# Binder variants against Coccidioides immitis 3-hydroxyanthranilate 3,4-dioxygenase

The target is 3-hydroxyanthranilate 3,4-dioxygenase from Coccidioides immitis.

Target sequence: MLAPALNLPKWLEENSHLLQPPINNYCVYHPSAPATQGYTVMVVGGPNVRTDYHINPTPEFFYQHRGSMLLRTVDQSTSPPTFQDIPIHEGSLFLLPANTPHCPVRFADTVGVVLEVPRPENATDCMRWYCKGCGEIVWEKKFHCTDLGTQVKEVVEEFAADDEKRKCKACGSVRSVRYEDGEVVQPPRAPE

Starting minibinder sequence: NEKNNLIKLLKYYKLQLKLIYDQMEENGAAGNEDFQKDYKELMKKNKKLLDRVQAADAGDKKMLAKLEKDIKVFKKEFEEWYEKFKPYLQ

Backbone model:
């Protein structure tokens, strides 16, 4: 099936309200449709700030159509691991390699596109929290991804409900599920 | 949750119906009476399915399984419709 192309500016003229809270994304190509062959393409707005890191066994592709986002990542190839914030400015493309822990930070009145490839049948996703004080893993949960949005919510609720899961075993600090005061970030400015 | 996934899938098909309609208009082919009739019927079926999924209890696995089967029937009807009008989408 060769469906007509989606024109994103035209779609936004009619549908930008669908990118506002409480539902700030729209799946324009759904992986369960035969025509998409397991690919997922989401149009994503904001604001949406999270504290969880996601580890996807496949790469993710990012494009910012309007405004900037910040992609928080962890480089696990170093010892100790390196925490990096990657600004993705308006008009920019970014390919996130597989198995890279990442936390998307999105801002009001922004529009992004995220593409995910089909996952292998036996693929395992992971959600993980890091200690703000020492950088150690506070808690993580692996799952087979069938509906990421729902499964992420369930894992966040599990983390939120258990004080022992939120307590860092290395230093005793307690990790919250939401940004604490002082963690609020501003949209990154594009360099000129 | 299977309910949220079915909602997203039905919204995807609603978008595809609209994209095909717009291309038929651009090509000057949307005035075909069979096309208009089929489009209205598919949009109506999509809306009825979406309303049924939204009304279903997320924990009602039997109802959600029935809705999934009904959505599979809708998928086939959509594909047949696409193939019928594909020559006009060039």
């Amino acid at each position: 099936m060769l469906a007509p192309a989606l024109n994103l500016p035209k779609w936004l003229e009619e549908n930008s309200h669908l990118l506002q809270p409480p539902i700030n994304n729209y799946c324009v190509y759904h992986p369960s449709a035969p025509a998409t062959q397991g690919y997922t393409v989401m149009v994503v707005g904001g604001p949406n700030v999270r504290t969880d890191y996601h580890i996807n066994p496949t790469p993710e592709f990012f494009y910012q159509h309007r405004g900037s986002m910040l992609l928080r990542t962890v480089d696990q190839s170093t010892s100790p691991p390196t925490f990096q914030d990657i600004p993705i400015h308006e008009g920019s493309l970014f390919l996130l390699p597989a198995n890279t822990p990442h936390c998307p930070v999105r801002f009001a009145d922004t529009v992004g596109v995220v593409l995910e490839v089909p996952r292998p049948e036996n693929a395992t996703d992971c959600m993980r929290w890091y200690c703000k004080g020492c950088g150690e893993i506070v808690w993580e949960k692996k799952f087979h991804c069938t509906d990421l949005g729902t499964q992420v919510k369930e894992v966040v609720e599990e983390f939120a409900a258990d004080d022992e899961k939120r307590k860092c075993k290395a230093c005793g600090s307690v990790r919250s599920v939401r940004y604490e005061d002082g963690e609020v970030v501003q949209p990154p400015r594009a360099p000129e | 949750n299977e309910k949220n996934n079915l909602i997203k899938l039905l919204k995807y098909y609603k978008l595809q119906l609209k994209l095909i309609y717009d291309q038929m208009e651009e090509n000057g082919a949307a005035g075909n009476e069979d096309f208009q009739k089929d489009y209205k019927e598919l949009m109506k079926k999509n809306k009825k399915l979406l309303d049924r999924v939204q009304a279903a209890d997320a924990g009602d696995k039997k109802m959600l399984a029935k809705l999934e089967k009904d959505i599979k029937v809708f998928k086939k009807e959509f594909e047949e419709w696409y193939e019928k009008f594909k020559p006009y989408l060039q």

All structures and binding outcomes here are predicted by computation, and none is measured.

## The ends of helix 1 and neighboring sites

Trial 1 makes Asn4Thr, Asn5Lys, Gln23Ile and Tyr82Leu in the starting binder, the first template. On helix 1, Asn4 and Asn5 hydrogen-bond to target Thr150 and His30, respectively, and Gln23 rests on target Pro4. Tyr82, on helix 3, lies against target Met1 and Leu2 and hydrogen-bonds to the Leu2 backbone. The set is predicted to weaken binding greatly. No reliable pose emerges, perhaps because several hydrogen-bonding groups are replaced at once.

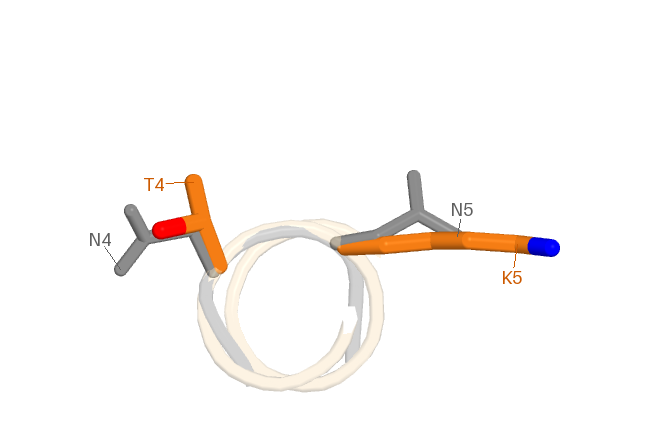
Asn5Lys and Asn4Thr, with the old binder overlaid on the new pose, old side chains gray and new ones orange; target residues, otherwise blue, are too distant to appear. Each close-up shows one of several predicted models, with close polar atoms joined by dashes; only those that persist from model to model count as bonds in the text.

Trial 2 pairs two loop edits, Asn1Met and Gly28Asn. Binder Asn1 touches target Thr150, while Gly28 has no lasting contact. The pair is computed to be favorable, and this variant becomes the template. Binder Met1 only grazes target Ser32, and target Asp147 gains a contact with binder Glu2 while losing its salt bridge to binder Lys8. These contacts do not explain the gain.

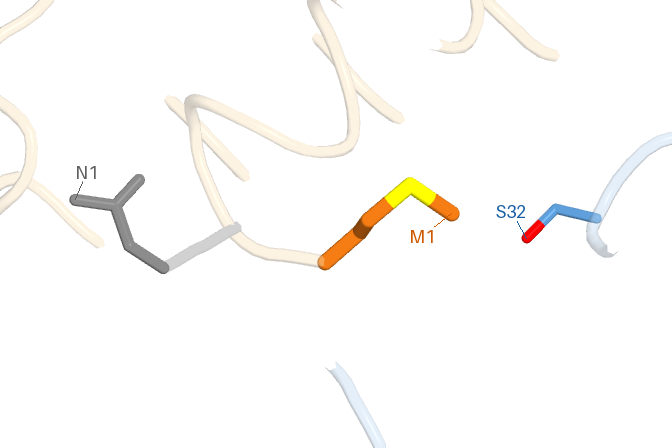
Asn1Met beside target Ser32, with the old binder overlaid on the new pose.

Trial 3 combines Glu2Ser, Lys11Gly, Asp22Glu and the reversion Asn28Gly. Binder Glu2 sits against target Asp147 and Thr150, and Lys11 meets target Tyr26 through packing and a backbone hydrogen bond. Asp22 and Asn28 have no steady partner in this template. The edits are predicted to strengthen binding and are carried forward. Ser2 hydrogen-bonds to Asp147, Gly11 keeps the backbone bond, Glu22 forms a salt bridge with target Lys10, and binder Lys8 settles on target Cys27. A hydroxyl probably suits the acidic Asp147 better than another carboxylate, and glutamate may reach Lys10 more easily than the shorter aspartate, though neither effect is isolated.

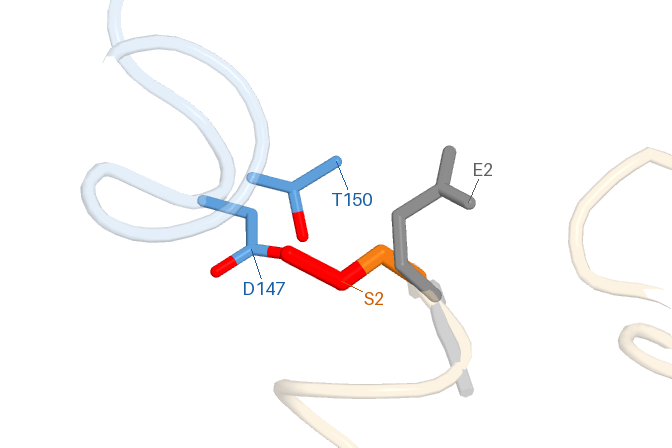
Glu2Ser with target Asp147 and Thr150.

Trial 4 introduces Asn5His, Tyr13Ile, Gln23Leu and Tyr82Arg. Binder Asn5 hydrogen-bonds to target His30 and touches Asp147, Tyr13 skims target Ala33 and Pro34, Gln23 meets target Pro4, and Tyr82 holds target Met1 and Leu2. By the score, the variant is far inferior to the template. Its placement is uncertain, but disturbing hydrogen bonds at both ends of the interface is a plausible cause.

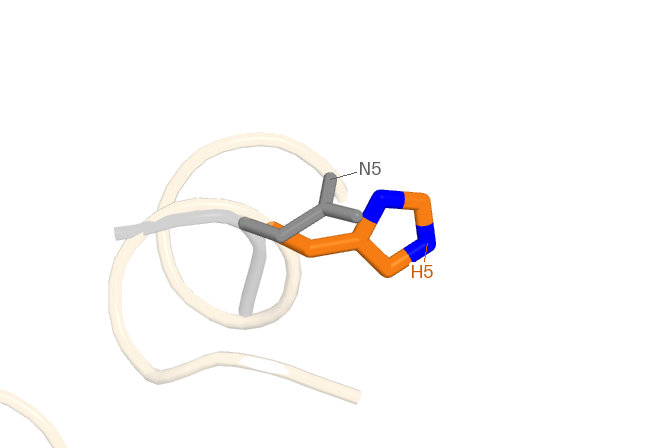
Asn5His, with the old binder overlaid on the new pose and no target residue near enough to draw.

## The central face of helix 1 and helix 3

Trial 5 makes Leu9Tyr, Leu15Ile, Gln16Tyr and Ile20Trp. Binder Leu9 contacts target His30 and Ser32, Leu15 lies on target Leu6 and Val28, and Ile20 rests on target Pro4. Gln16 lightly brushes target Met1, Ala3, Val28 and Tyr29. The combination is predicted to be severely damaging, and it yields no dependable pose. Three added aromatic side chains may crowd a face that fits smaller ones.

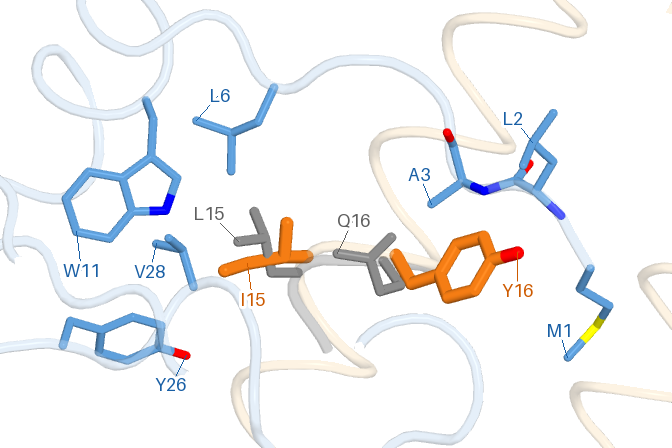
Leu15Ile and Gln16Tyr among target Met1, Leu2, Ala3, Leu6, Trp11, Tyr26 and Val28.

Trial 6 applies Asn5Ser, Leu9Tyr, Tyr12Val and Tyr82Ile. Binder Tyr12 spreads across target Val28, Tyr29, His30, Ala33 and Thr36. Asn5 and Leu9 also meet His30, and Tyr82 covers the target's first two residues. This set is computed to be highly unfavorable, and the binder cannot be placed with confidence. Valine and isoleucine probably cannot replace the broad rings of the two tyrosines, although the other edits may contribute.

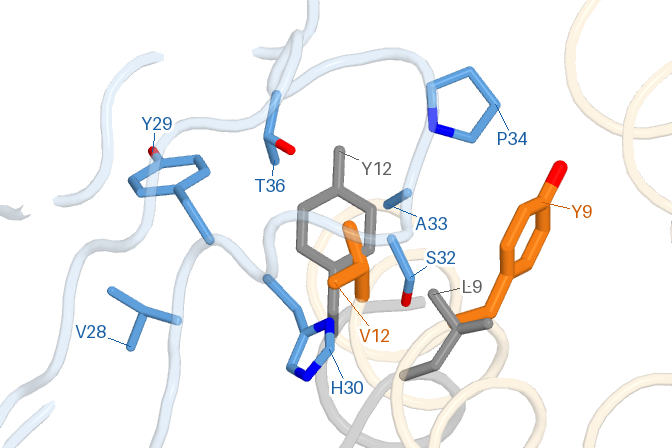
Tyr12Val and Leu9Tyr with target Val28, Tyr29, His30, Ser32, Ala33, Pro34 and Thr36.

Trial 7 pairs Gln23Lys with Lys75Met. Binder Gln23 lies on target Pro4, and Lys75, on helix 3, hydrogen-bonds to the backbone of target Ser32. The pair is predicted to be advantageous and enters the template. Lys23 retains the Pro4 contact, while Met75 only skims target Ser32, Ala33 and Pro34. Binder Tyr13 now rests on Ala33, and Asn5 leaves target Asp147. Methionine may avoid the cost of partly burying a charge beside this loop, but the two edits cannot be credited separately.

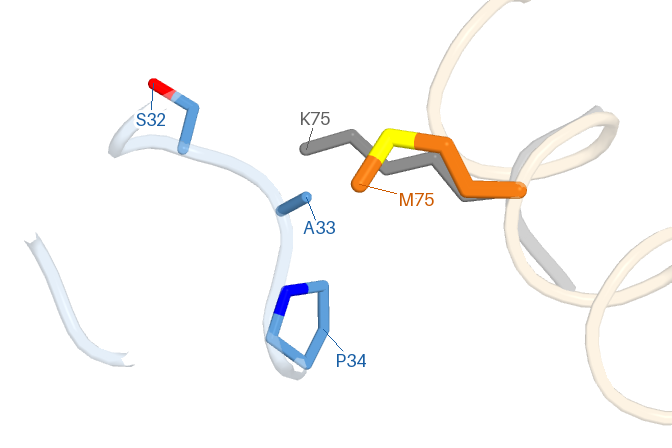
Lys75Met beside target Ser32, Ala33 and Pro34.

Trial 8 tests Asn5Ser, Lys8Gln, Met63Lys and Trp81Phe. Binder Asn5 hydrogen-bonds to target His30 and Lys8 leans on target Cys27, whereas Met63 and Trp81 on helix 3 lack steady target contacts. The edits are predicted to be tolerated, with no clear gain, so the template stands. Ser5 preserves the bonding to His30 and Gln8 the Cys27 contact, which probably explains the similarity. Added contacts, including binder Leu9 with target Ala33, bring no evident benefit.

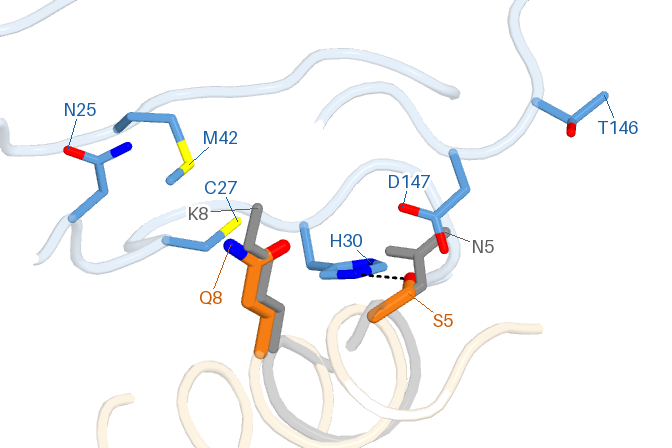
Lys8Gln and Asn5Ser with target Asn25, Cys27, His30, Met42, Thr146 and Asp147.

Trial 9 makes Tyr12Gln and Leu15Phe. Binder Tyr12 covers the target patch from Val28 to Thr36, and Leu15 bridges target Leu6 and Val28. Together they are predicted to weaken binding sharply, leaving no trustworthy pose. Glutamine lacks an aromatic surface and phenylalanine may overfill the leucine site, so either could be responsible.

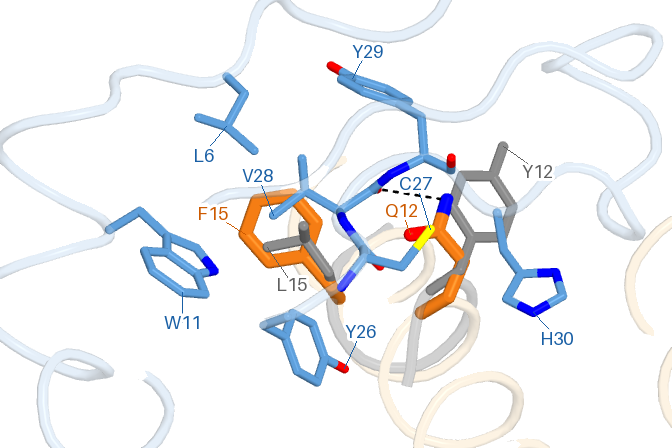
Tyr12Gln and Leu15Phe with target Leu6, Trp11 and Tyr26 through His30.

Trial 10 pairs Gly11Ile with Glu79Lys. Binder Gly11 makes a backbone hydrogen bond to target Tyr26, and Glu79 just reaches target Met1. The variant is inferior by the score. Ile11 presses on Tyr26 without the backbone bond, and Lys79 has no steady partner. Binder Asn5 trades a hydrogen bond to target His30 for one to Asp147, while Lys8 moves from target Cys27 to Asn25. Since lysine at position 11 allows the backbone bond, isoleucine's branching near the backbone, more than its size, may be shifting the helix.

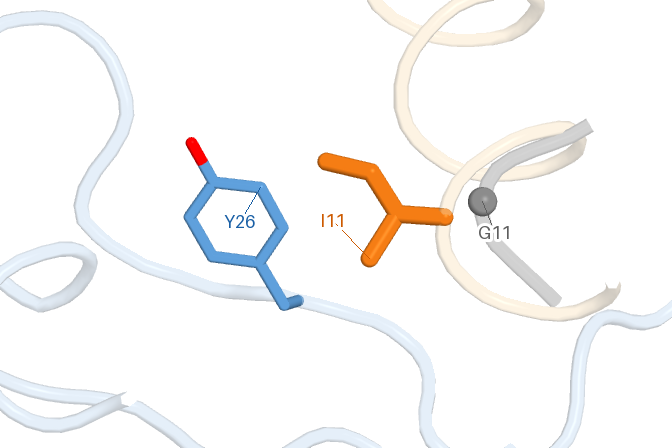
Gly11Ile against target Tyr26.

## The N-terminal turns of helix 1 and accompanying sites

Trial 11 combines Ser2His, Lys8Phe, Tyr12Lys and Tyr82Met. Binder Ser2 hydrogen-bonds to target Asp147, Lys8 touches target Cys27, Tyr12 covers the patch around target Tyr29, and Tyr82 holds target Met1 and Leu2. The result is computed to be strongly unfavorable. No pose is well defined, but a charge in the largely nonpolar Tyr12 site and the loss of the Tyr82 hydroxyl are likely liabilities.

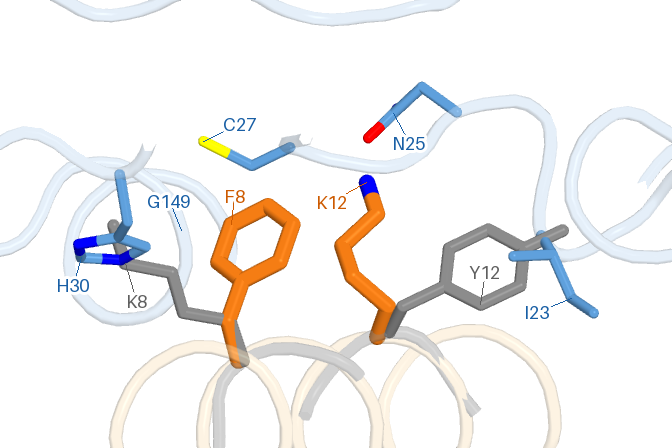
Tyr12Lys and Lys8Phe near target Ile23, Asn25, Cys27, His30 and Gly149, with the old binder overlaid on the new pose.

Trial 12 introduces Asn4Glu, Asn5Ser, Ala65Lys and Pro87Lys. Of these binder residues, only Asn5 steadily engages the target, at His30. The variant is level with the template by the score and is not adopted. Ser5 again keeps the His30 hydrogen bonding, Glu4 grazes target Gly149 and Thr150, and neither lysine finds a partner. Serine thus appears to be an adequate stand-in for asparagine here.

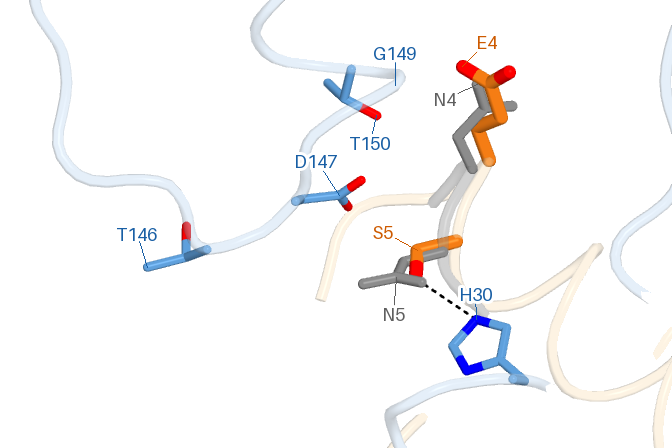
Asn5Ser and Asn4Glu with target His30, Thr146, Asp147, Gly149 and Thr150.

Trial 13 applies Asn4Arg, Asn5Thr, Ile20Met and Tyr82Arg. Binder Asn4 has no steady partner, Asn5 bonds to target His30, Ile20 lies on target Pro4, and Tyr82 holds target Met1 and Leu2. These edits are predicted to be very damaging. Thr5 bonds to target Asp147 instead of His30, and Arg4, Met20 and Arg82 make only glancing contacts. Binder Phe78 also loses target Met1, which binder Lys86 now touches. Looser attachment at both His30 and the target's N-terminus probably accounts for the decline.

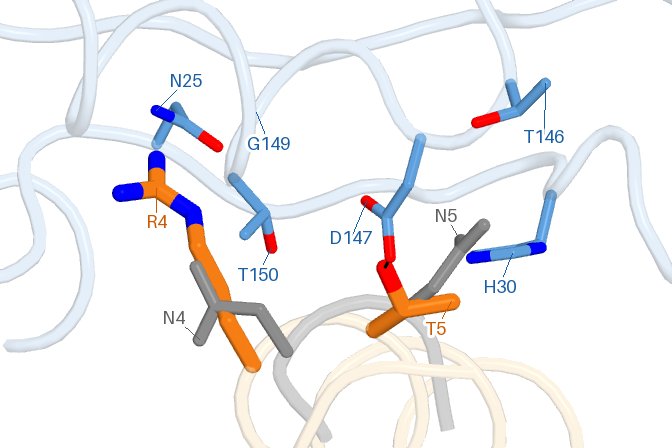
Asn5Thr and Asn4Arg with target Asn25, His30, Thr146, Asp147, Gly149 and Thr150.

Trial 14 pairs Leu6Met with Lys8Arg. Binder Leu6 makes no lasting contact, and Lys8 rests on target Cys27. The pair is computed to be about neutral, leaving the template unchanged. Met6 stays unengaged, Arg8 keeps Cys27 and adds a hydrogen bond to target Asn25, and binder Asn4 bonds to target Thr150. Such peripheral bonds may gain little because they replace bonds to water.

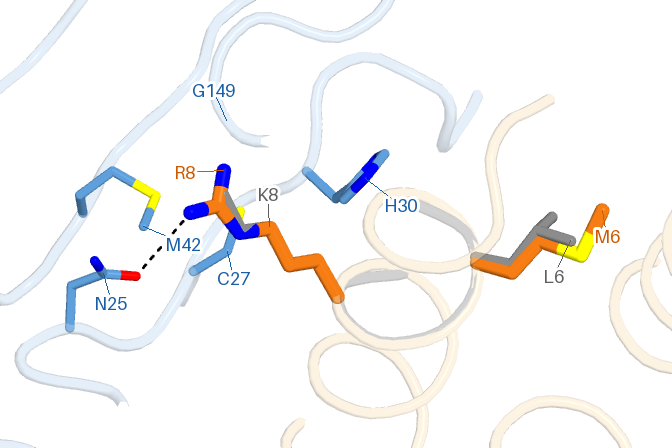
Lys8Arg and Leu6Met with target Asn25, Cys27, His30, Met42 and Gly149.

Trial 15 tests Asn5Glu, Lys8Glu, Met43Leu and Lys76Glu. Binder Asn5 and Lys8 meet target His30 and Cys27, respectively, while Met43 on helix 2 and Lys76 on helix 3 lack steady contacts. The set is predicted to be tolerated without improvement and is not retained. Glu8 still touches Cys27. Glu5 keeps only the backbone bond to His30 and approaches the like-charged target Asp147, a cost that a new salt bridge between binder Lys18 and target Glu14 may offset.

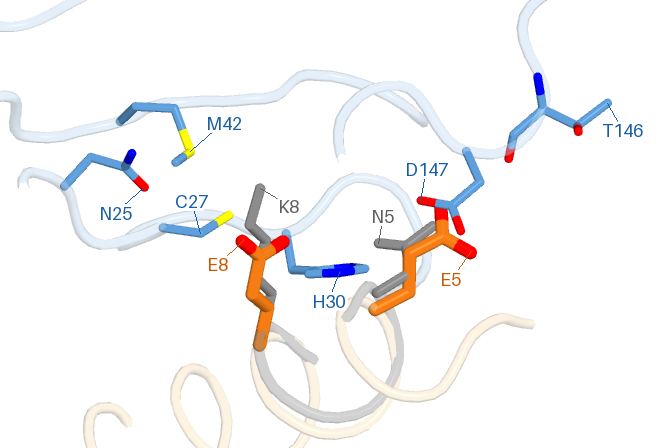
Asn5Glu and Lys8Glu with target Asn25, Cys27, His30, Met42, Thr146 and Asp147.

Trial 16 makes Met1Leu, Lys8Trp, Leu15Ile and Glu22Trp. Binder Met1 skims target Ser32, Lys8 touches target Cys27, Leu15 lies on target Leu6 and Val28, and Glu22 pairs with target Lys10. The combination is predicted to weaken binding greatly. Leu1 remains peripheral, Trp8 spreads over target Asn25, Tyr26, Cys27 and Met42, Ile15 exchanges target Leu6 for Trp11, and Trp22 forfeits the salt bridge. Binder Gly11, Tyr12 and Ile20 lose their respective links to target Tyr26, Val28 and Pro4, suggesting that the new packing displaces helix 1.

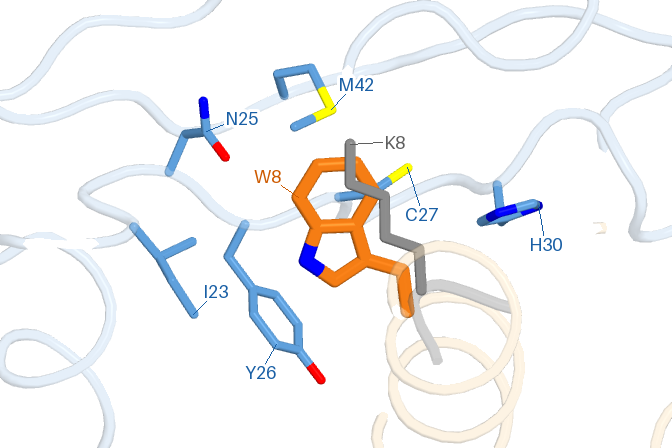
Lys8Trp with target Ile23, Asn25, Tyr26, Cys27, His30 and Met42.

## The whole interface

The best design is the template from trial 7, which is far superior to the start by the score and has a confidently predicted interface. It carries Asn1Met, Glu2Ser, Lys11Gly, Asp22Glu, Gln23Lys and Lys75Met.

Final sequence: MSKNNLIKLLGYYKLQLKLIYEKMEENGAAGNEDFQKDYKELMKKNKKLLDRVQAADAGDKKMLAKLEKDIKVFMKEFEEWYEKFKPYLQ

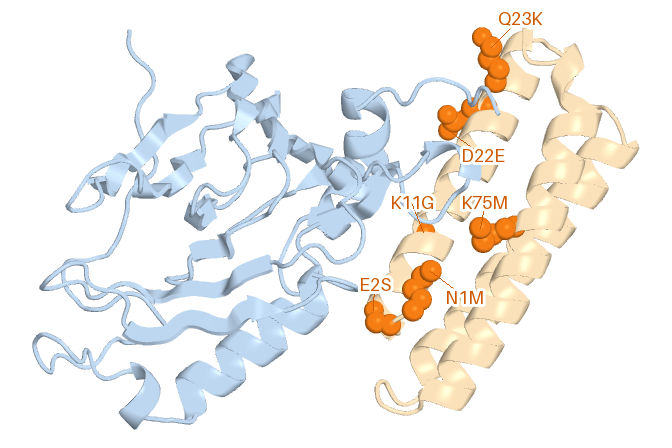
The final complex, with the target pale blue, the binder pale orange and side chains that differ from the start as orange spheres.

The predictions favor a binder with tyrosine at position 12 against the target patch from Val28 to Thr36, leucine at 15 on target Leu6 and Val28, and tyrosine at 82 holding the target's N-terminus alongside binder Phe78. Every large predicted loss involves replacing Tyr12, Leu15 or Tyr82, although none is edited alone. Binder Leu9, Leu19 and Ile20 extend this surface with medium-sized aliphatic side chains.

Around that core, the predictions favor serine at binder position 2 for target Asp147, asparagine or serine at 5 for target His30, glycine at 11 beside target Tyr26, and glutamate at 22 for target Lys10. Binder Lys23 and Met75 are favored as a pair, and position 8 accepts long polar side chains regardless of charge. The predictions disfavor combinations that remove either core tyrosine, add bulky aromatics to the contact face of helix 1, or place isoleucine at 11 or 15.